Scientist: The site on this PaaI family thioesterase mixes greasy side chains with small hydroxyls and positive charges. How does a minibinder cover the nonpolar parts without leaving polar groups short of partners?

The target is: MDIRMTAERLAQQGWRRHAPKGFTGLIGPLWSRTEQGILAFGLIAGEDHLNPAGLVHGGMLATLLDQVISTASWQAVGRLPCVTIQLDAQFLSAVKAGAFVEARAEVVKKTREIVFARGELTVSMTIVATGNAVLKILQAVSSH

The starting binder is: SSKEELIRELQKLIKAIEEFDEEEAKRLIRELKKKNPKDREVFDRLYDLAEAFNMFQAVAMAREVFKEVQ

Computed backbone of the complex, before any changes:
């Protein structure tokens, strides 16, 4: 996938580009799209994301898994903030610069205080990574 | 502007934040701040959260503001 043409095609396909301040701006641009009410995320892999072997860093893929899993959990619990307690990731295929990495997640189970979720990363519909996570639902602060 | 208009605009803001649309959120916050100068500090904080892509905190704060208006 040609990275220069990918951004224009992503916008035409309904992907929104994000380049804010903070962490997301540092690693970004991050892309998002609402699919049947659920947020998906995407990252166009660039040279700044590569490990010393010239492949997308596993830590970058784990960041994308955490992003999508945290957001899916947040949506499922009425937009209460969640903090990741544990993230287990499997890196199944190497990812090269120029790839558009798509991230999607689902909640497997939620309790009053805990979310169990899983996520997938795909490139051209091929699964390149999976994640399973446990998150704590943070209680709203009672303040006025 | 009227209380009803404020409520409608806050609902639009909350929806934009929920959809991770930080640019639309920032646009709505600027309009809200202009129309509600007595609440500028609240909208400045919301703007900073949206600009930093801190959307979980932004929605929590926006919902608190919405609750206080009703």
């Amino acid at each position: 996938m040609d990275i220069r043409m990918t951004a224009e095609r992503l916008a035409q396909q309904g992907w929104r580009r994000h380049a804010p301040k903070g962490f997301t701006g540092l690693i970004g641009p991050l892309w998002s799209r609402t699919e049947q009410g659920i947020l998906a995320f995407g990252l166009i892999a660039g040279e700044d994301h590569l490990n010393p072997a010239g492949l997308v860093h596993g830590g970058m893929l784990a960041t994308l898994l955490d992003q999508v899993i945290s957001t899916a959990s947040w949506q499922a619990v009425g937009r209460l903030p969640c903090v990741t307690i544990q993230l287990d990731a499997q890196f199944l295929s190497a990812v090269k610069a120029g790839a558009f990495v798509e991230a999607r997640a689902e909640v497997v189970k939620k309790t009053r205080e805990i979310v169990f979720a899983r996520g997938e990363l795909t490139v051209s519909m091929t699964i390149v990574a999976t994640g399973n996570a446990v998150l704590k639902i943070l209680q709203a602060v009672s303040s006025h | 502007s009227s209380k009803e208009e404020l409520i409608r605009e806050l609902q639009k803001l909350i929806k934009a934040i929920e959809e991770f649309d930080e640019e639309e959120a920032k646009r709505l916050i600027r309009e809200l701040k202009k129309k509600n100068p007595k609440d500028r500090e609240v909208f400045d904080r919301l703007y900073d959260l949206a600009e930093a892509f801190n959307m979980f905190q932004a929605v929590a704060m926006a919902r608190e503001v919405f609750k206080e208006v009703q």

Colleague: The structures and binding effects are all model predictions, so experiments might show something different.

Scientist: Tell me whether the binder mutations E18W and F56M together affect binding.

Colleague: They seem to: predicted binding weakens sharply. In the parent, our best design so far, Glu18 in helix 1 lies against the target's Arg79, and Phe56 in helix 4 against its Ser70, Thr71 and Trp74. The variant cannot be placed reliably. Added bulk at 18 or the lost ring at 56 could be responsible.

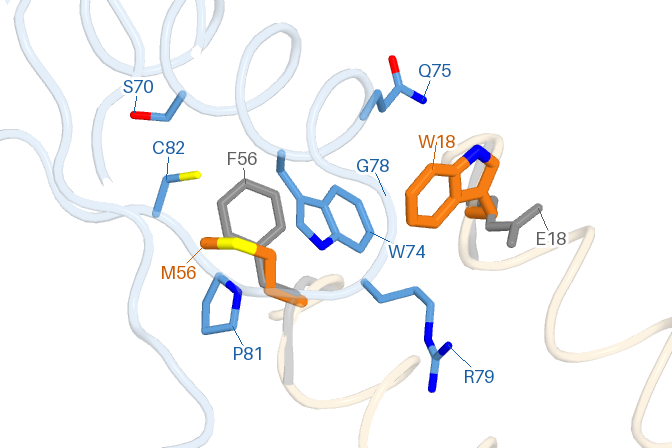
E18W and F56M, with old side chains gray, new ones orange, and target residues including Ser70, Trp74 and Arg79 blue. Dashes in these pictures mark polar contacts in a single prediction; the text goes by what most predictions agree on, which may be fewer bonds.

Scientist: For E18Y alone, which way does binding move?

Colleague: Steeply downward, in the prediction. No dependable binding arrangement emerges. Perhaps this parent cannot accommodate a large neutral ring in place of an acid beside the target's Arg79.

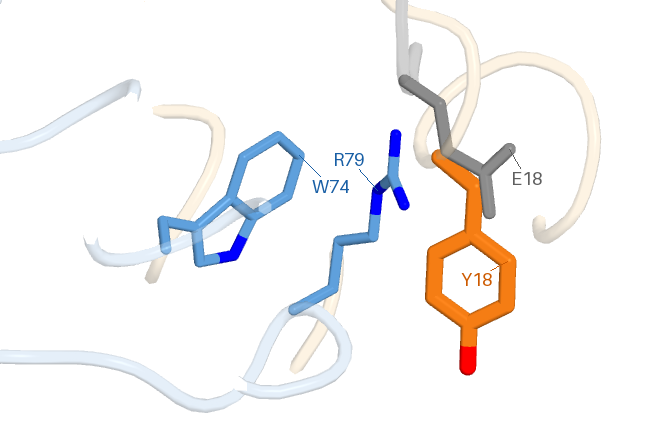
E18Y beside the target's Trp74 and Arg79.

Scientist: Does F53E leave binding intact?

Colleague: No, it severely impairs predicted binding. The binder's Phe53, in a loop, rests against the target's His18, Pro20 and Thr24, whereas the variant has no clear placement. Burying a charge where that ring sat is probably costly.

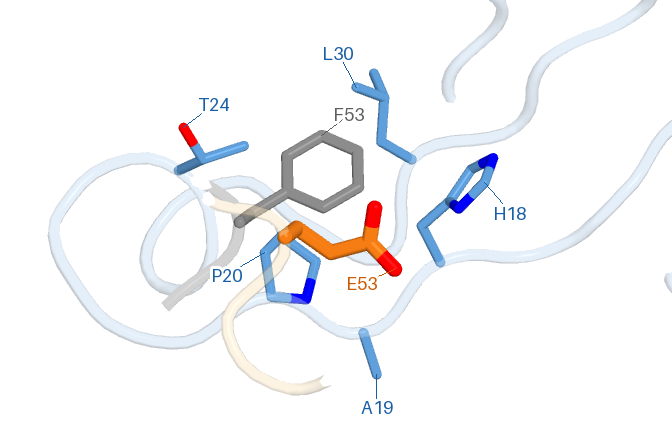
F53E near the target's His18, Pro20 and Thr24.

Scientist: Tell me whether V59A affects binding.

Colleague: It seems to: predicted binding improves, and this becomes the parent. Val59 in helix 4 leans on the target's Trp74, which alanine only grazes. The binder's Glu18 now reaches Trp74 and forms a salt bridge with the target's Arg79, although binder Arg63 loses its hydrogen bond to the backbone of target Gly78. The smaller side chain may let its neighbours settle closer.

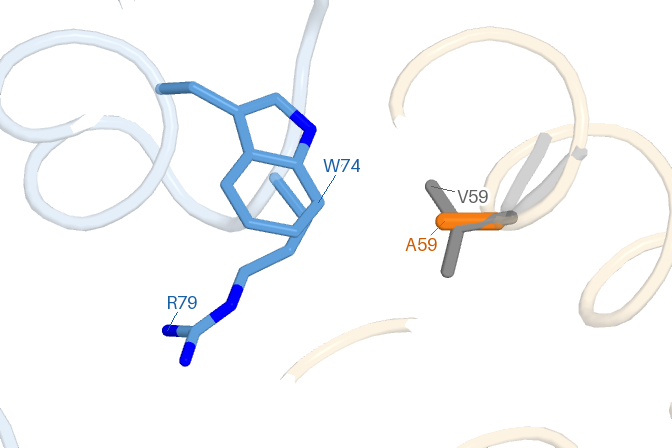
V59A beside the target's Trp74 and Arg79.

Scientist: Which direction does binding take with F20K and E68H?

Colleague: Far downward, as modelled, leaving the binder's placement uncertain. The parent's loop residue Phe20 nestles among the target's Leu39, Phe41, Thr71 and Trp74, while Glu68 in helix 4 makes no lasting contact. A charged lysine in that largely nonpolar pocket is the likelier cause, though this round doesn't isolate it.

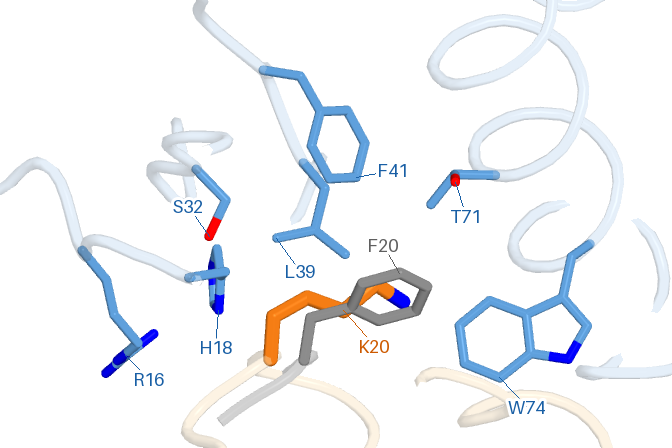
F20K overlaid on the parent's pose, near the target's Leu39, Phe41, Thr71 and Trp74.

Scientist: Do E18Y and F56Y together leave binding intact?

Colleague: Yes, and predicted binding improves, so both are carried forward. Tyr18 gives up the salt bridge but still lies against the target's Trp74 and Arg79. Tyr56 keeps phenylalanine's contacts, reaches the target's Pro81, and hydrogen-bonds to its Ser70 and Thr71, including the Thr71 backbone. A hydroxyl-tipped ring plausibly suits that mixed surface. E18Y alone was harmful, but both Ala59 and Tyr56 are new since then, so its effect may depend on its neighbours.

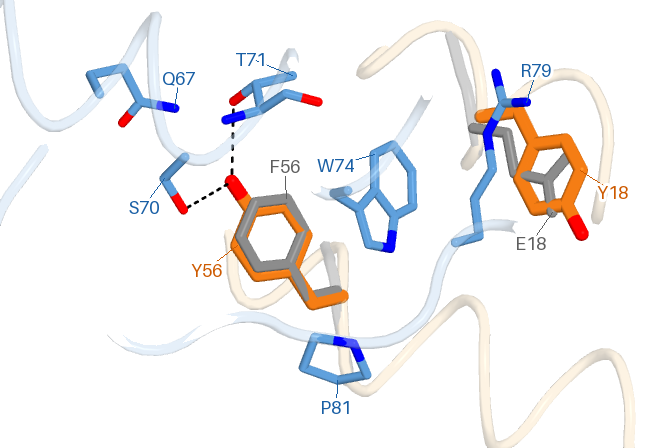
E18Y and F56Y with the target's Ser70, Thr71, Trp74, Arg79 and Pro81.

Scientist: Tell me whether E22Y with Y56I affects binding.

Colleague: It seems to: computed binding weakens greatly. In helix 2, Tyr22 touches the target's His18 and Pro20 but lacks Glu22's hydrogen bond to His18. Ile56 retains the target's Trp74 and Pro81 while losing Ser70 and Thr71. The salt bridge from binder Asp21 to target Arg16 also goes. Lost polar pairings may explain the drop, but neither mutation can be singled out.

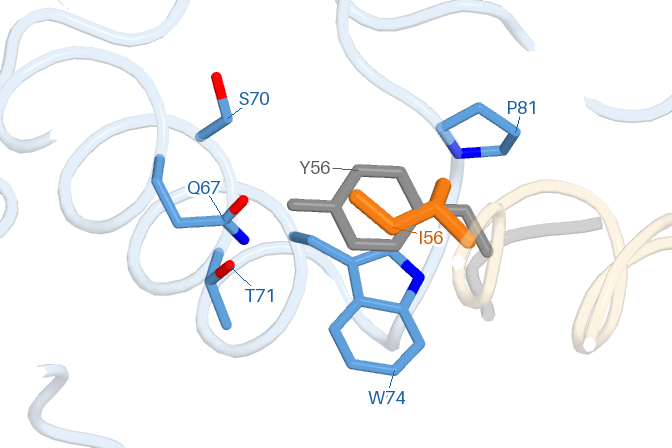
Y56I near the target's Ser70, Thr71, Trp74 and Pro81.

Scientist: For Y56P, what is the direction of any change?

Colleague: Downward: predicted binding deteriorates. Proline meets the target's Trp74 and Pro81 but cannot supply tyrosine's hydrogen bonds, and binder Asp21 parts from target Arg16. New contacts from binder Phe53 to target Leu30 and Phe41, and from binder Gln57 to Pro81, apparently don't compensate.

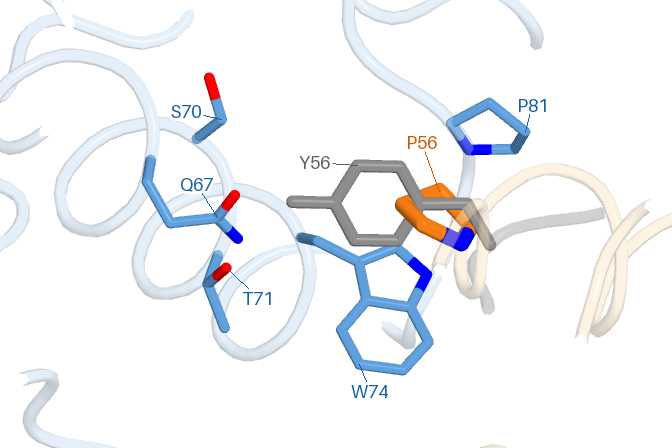
Y56P near the target's Ser70, Thr71, Trp74 and Pro81.

Scientist: Does E51M leave binding intact?

Colleague: No, predicted binding suffers badly, with no trustworthy complex. Glu51 in helix 3 lies along the target's Lys21, making a salt bridge and a hydrogen bond between backbones. Methionine could in principle keep the backbone bond, so the missing charge probably matters.

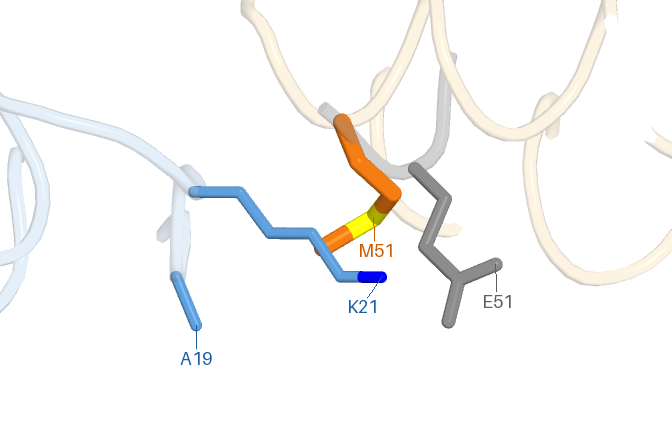
E51M beside the target's Ala19 and Lys21.

Scientist: Tell me whether M55L affects binding.

Colleague: It doesn't appear to in the prediction, so the parent stays. Either side chain at this helix 4 position only brushes the target's Trp74, which may be why the swap is tolerated. Binder Tyr18 gains a backbone hydrogen bond with target Arg79, and binder Phe53 reaches target Leu30, without evident benefit.

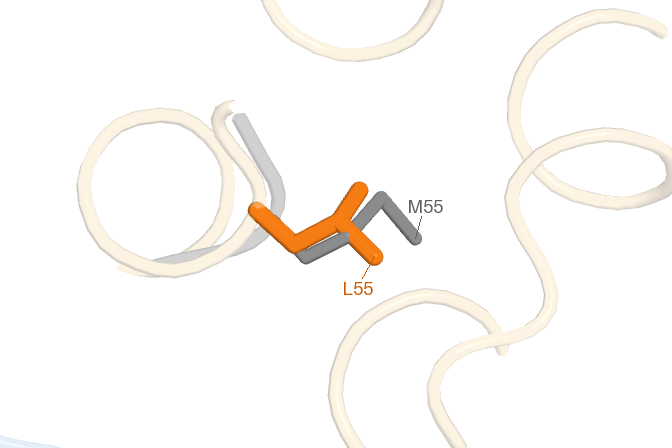
M55L, with no target residue close enough to be drawn.

Scientist: Which way does binding go with Y56A?

Colleague: Downward: modelled binding deteriorates. Alanine still touches the target's Trp74 and Pro81, but the hydrogen bonds to Ser70 and Thr71 vanish. Binder Phe53 and Gln57 pick up target Leu30 and Pro81, respectively. The binder's Asp21 keeps its salt bridge this time, which points to tyrosine's own contacts as valuable.

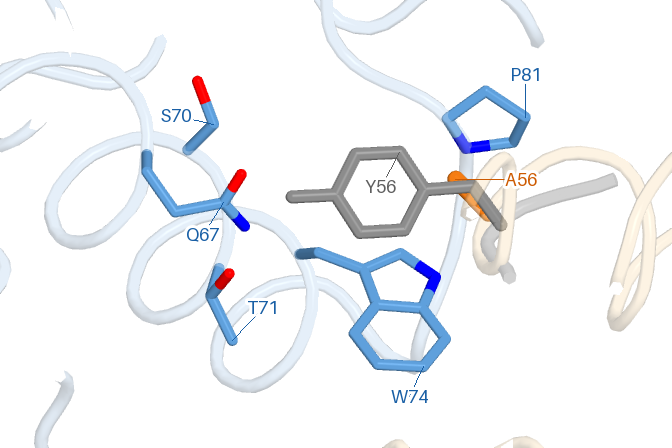
Y56A near the target's Ser70, Thr71, Trp74 and Pro81.

Scientist: Do Q57M and M61V leave binding intact?

Colleague: Yes, predicted binding is essentially untouched, and neither is kept. These helix 4 positions make no consistent target contact before or after. Binder Tyr56 loses its hydrogen bond to target Ser70, suggesting that this particular bond is dispensable.

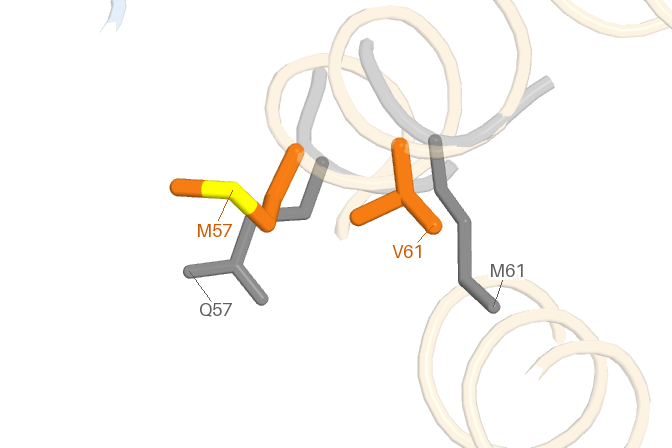
Q57M and M61V, with no target residue near enough to be shown.

Scientist: Tell me whether F20D with R63E affects binding.

Colleague: It seems to: predicted binding weakens drastically, and the binder finds no settled position. Arg63 in helix 4 only skims the target's Gly78, Arg79 and Leu80, whereas aspartate would bring a charge into the greasy pocket that binder Phe20 fills. I suspect F20D, though the effects aren't separated.

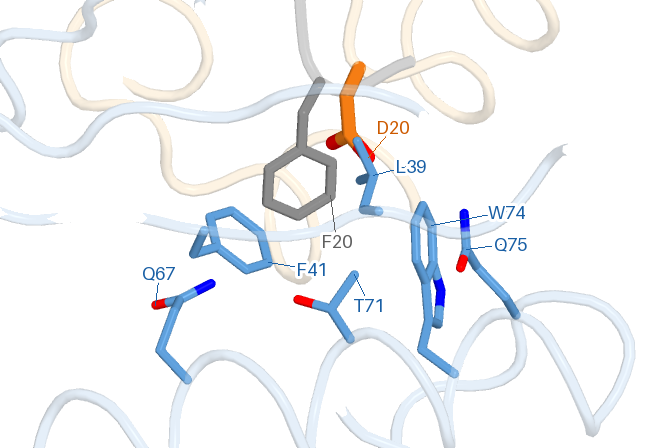
F20D among the target's Leu39, Phe41, Thr71 and Trp74.

Scientist: For F53L with Y56P, indicate the direction of any change.

Colleague: There is no clear predicted change, and the parent stays. Leu53 keeps the target's His18 and Pro20 but loses Thr24, and Pro56 again lacks tyrosine's hydrogen bonds. Binder Gln57 and Ala60 reach target Pro81, while binder Glu22 no longer presses against His18. Since Y56P alone was worse, leucine seems to offset it, though the contacts don't explain how.

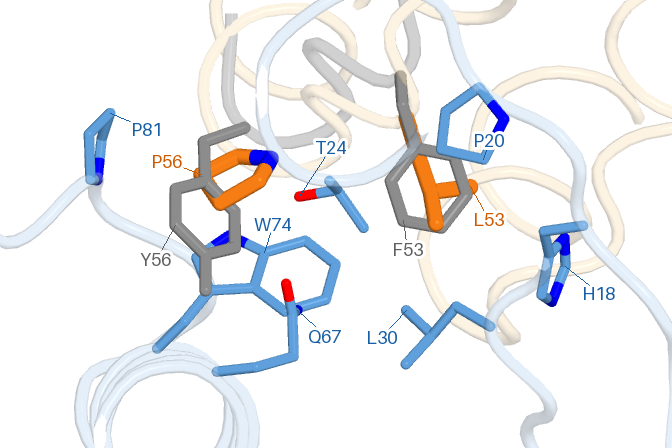
F53L and Y56P with the target's His18, Pro20, Thr24, Trp74 and Pro81.

Scientist: Do F20N and E51K leave binding intact?

Colleague: No, they heavily impair predicted binding, and no convincing complex forms. Asparagine replaces the binder's pocket-filling ring with a small polar group, and lysine would face the target's Lys21 with a like charge instead of a salt bridge. Either might suffice.

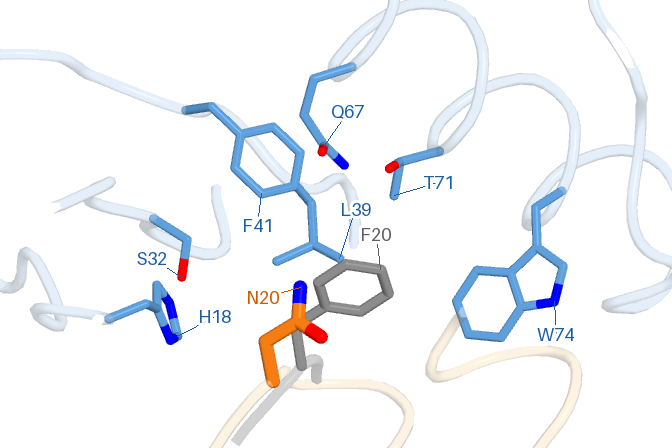
F20N overlaid on the parent's pose, near the target's Leu39, Phe41, Thr71 and Trp74.

Scientist: Tell me whether E51I affects binding.

Colleague: It seems to: computed binding is far weaker, with no reliable placement. Like methionine, isoleucine cannot form a salt bridge with the target's Lys21. Two differently shaped nonpolar replacements faring alike suggests that the acid is what counts.

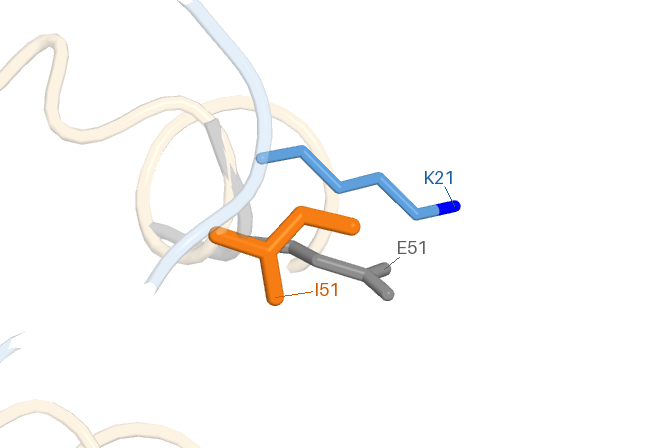
E51I overlaid on the parent's pose, beside the target's Lys21.

Scientist: Which design comes out best overall?

Colleague: The one carrying V59A, E18Y and F56Y. It is predicted to bind far better than the start, with a confidently modelled interface.

Its sequence is: SSKEELIRELQKLIKAIYEFDEEEAKRLIRELKKKNPKDREVFDRLYDLAEAFNMYQAAAMAREVFKEVQ

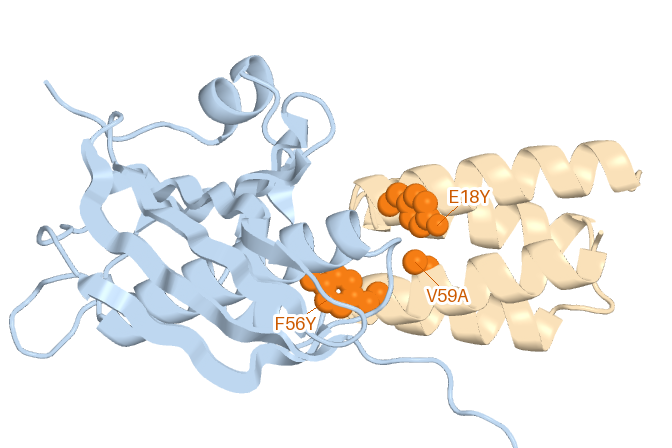
The whole final complex, with the target pale blue, the binder pale orange, and the side chains changed by E18Y, F56Y and V59A as orange spheres.

Scientist: So what does this target want from a binder?

Colleague: The predictions favor nonpolar anchors flanked by acids. The binder's Phe20 fills the pocket formed by the target's Leu39, Phe41, Thr71 and Trp74. Binder position 53 needs a nonpolar side chain against target His18 and Pro20. At 56, tyrosine combines ring contact with hydrogen bonds to target Ser70 and Thr71, although proline does about as well when paired with Leu53. Alanine is preferred to valine at 59, and Tyr18 fits against target Trp74 and Arg79 in the company of Ala59 and Tyr56. Among the acids, binder Glu51 pairs with target Lys21. Asp21 and Glu22 engage the target's Arg16 and His18, though neither is tested alone.

The predictions argue against removing the acid at 51, putting one at 53, or shrinking Tyr56 on its own. They also disfavor large rings at 18 in the starting background, and charged or polar residues at 20, though those appear only alongside other mutations.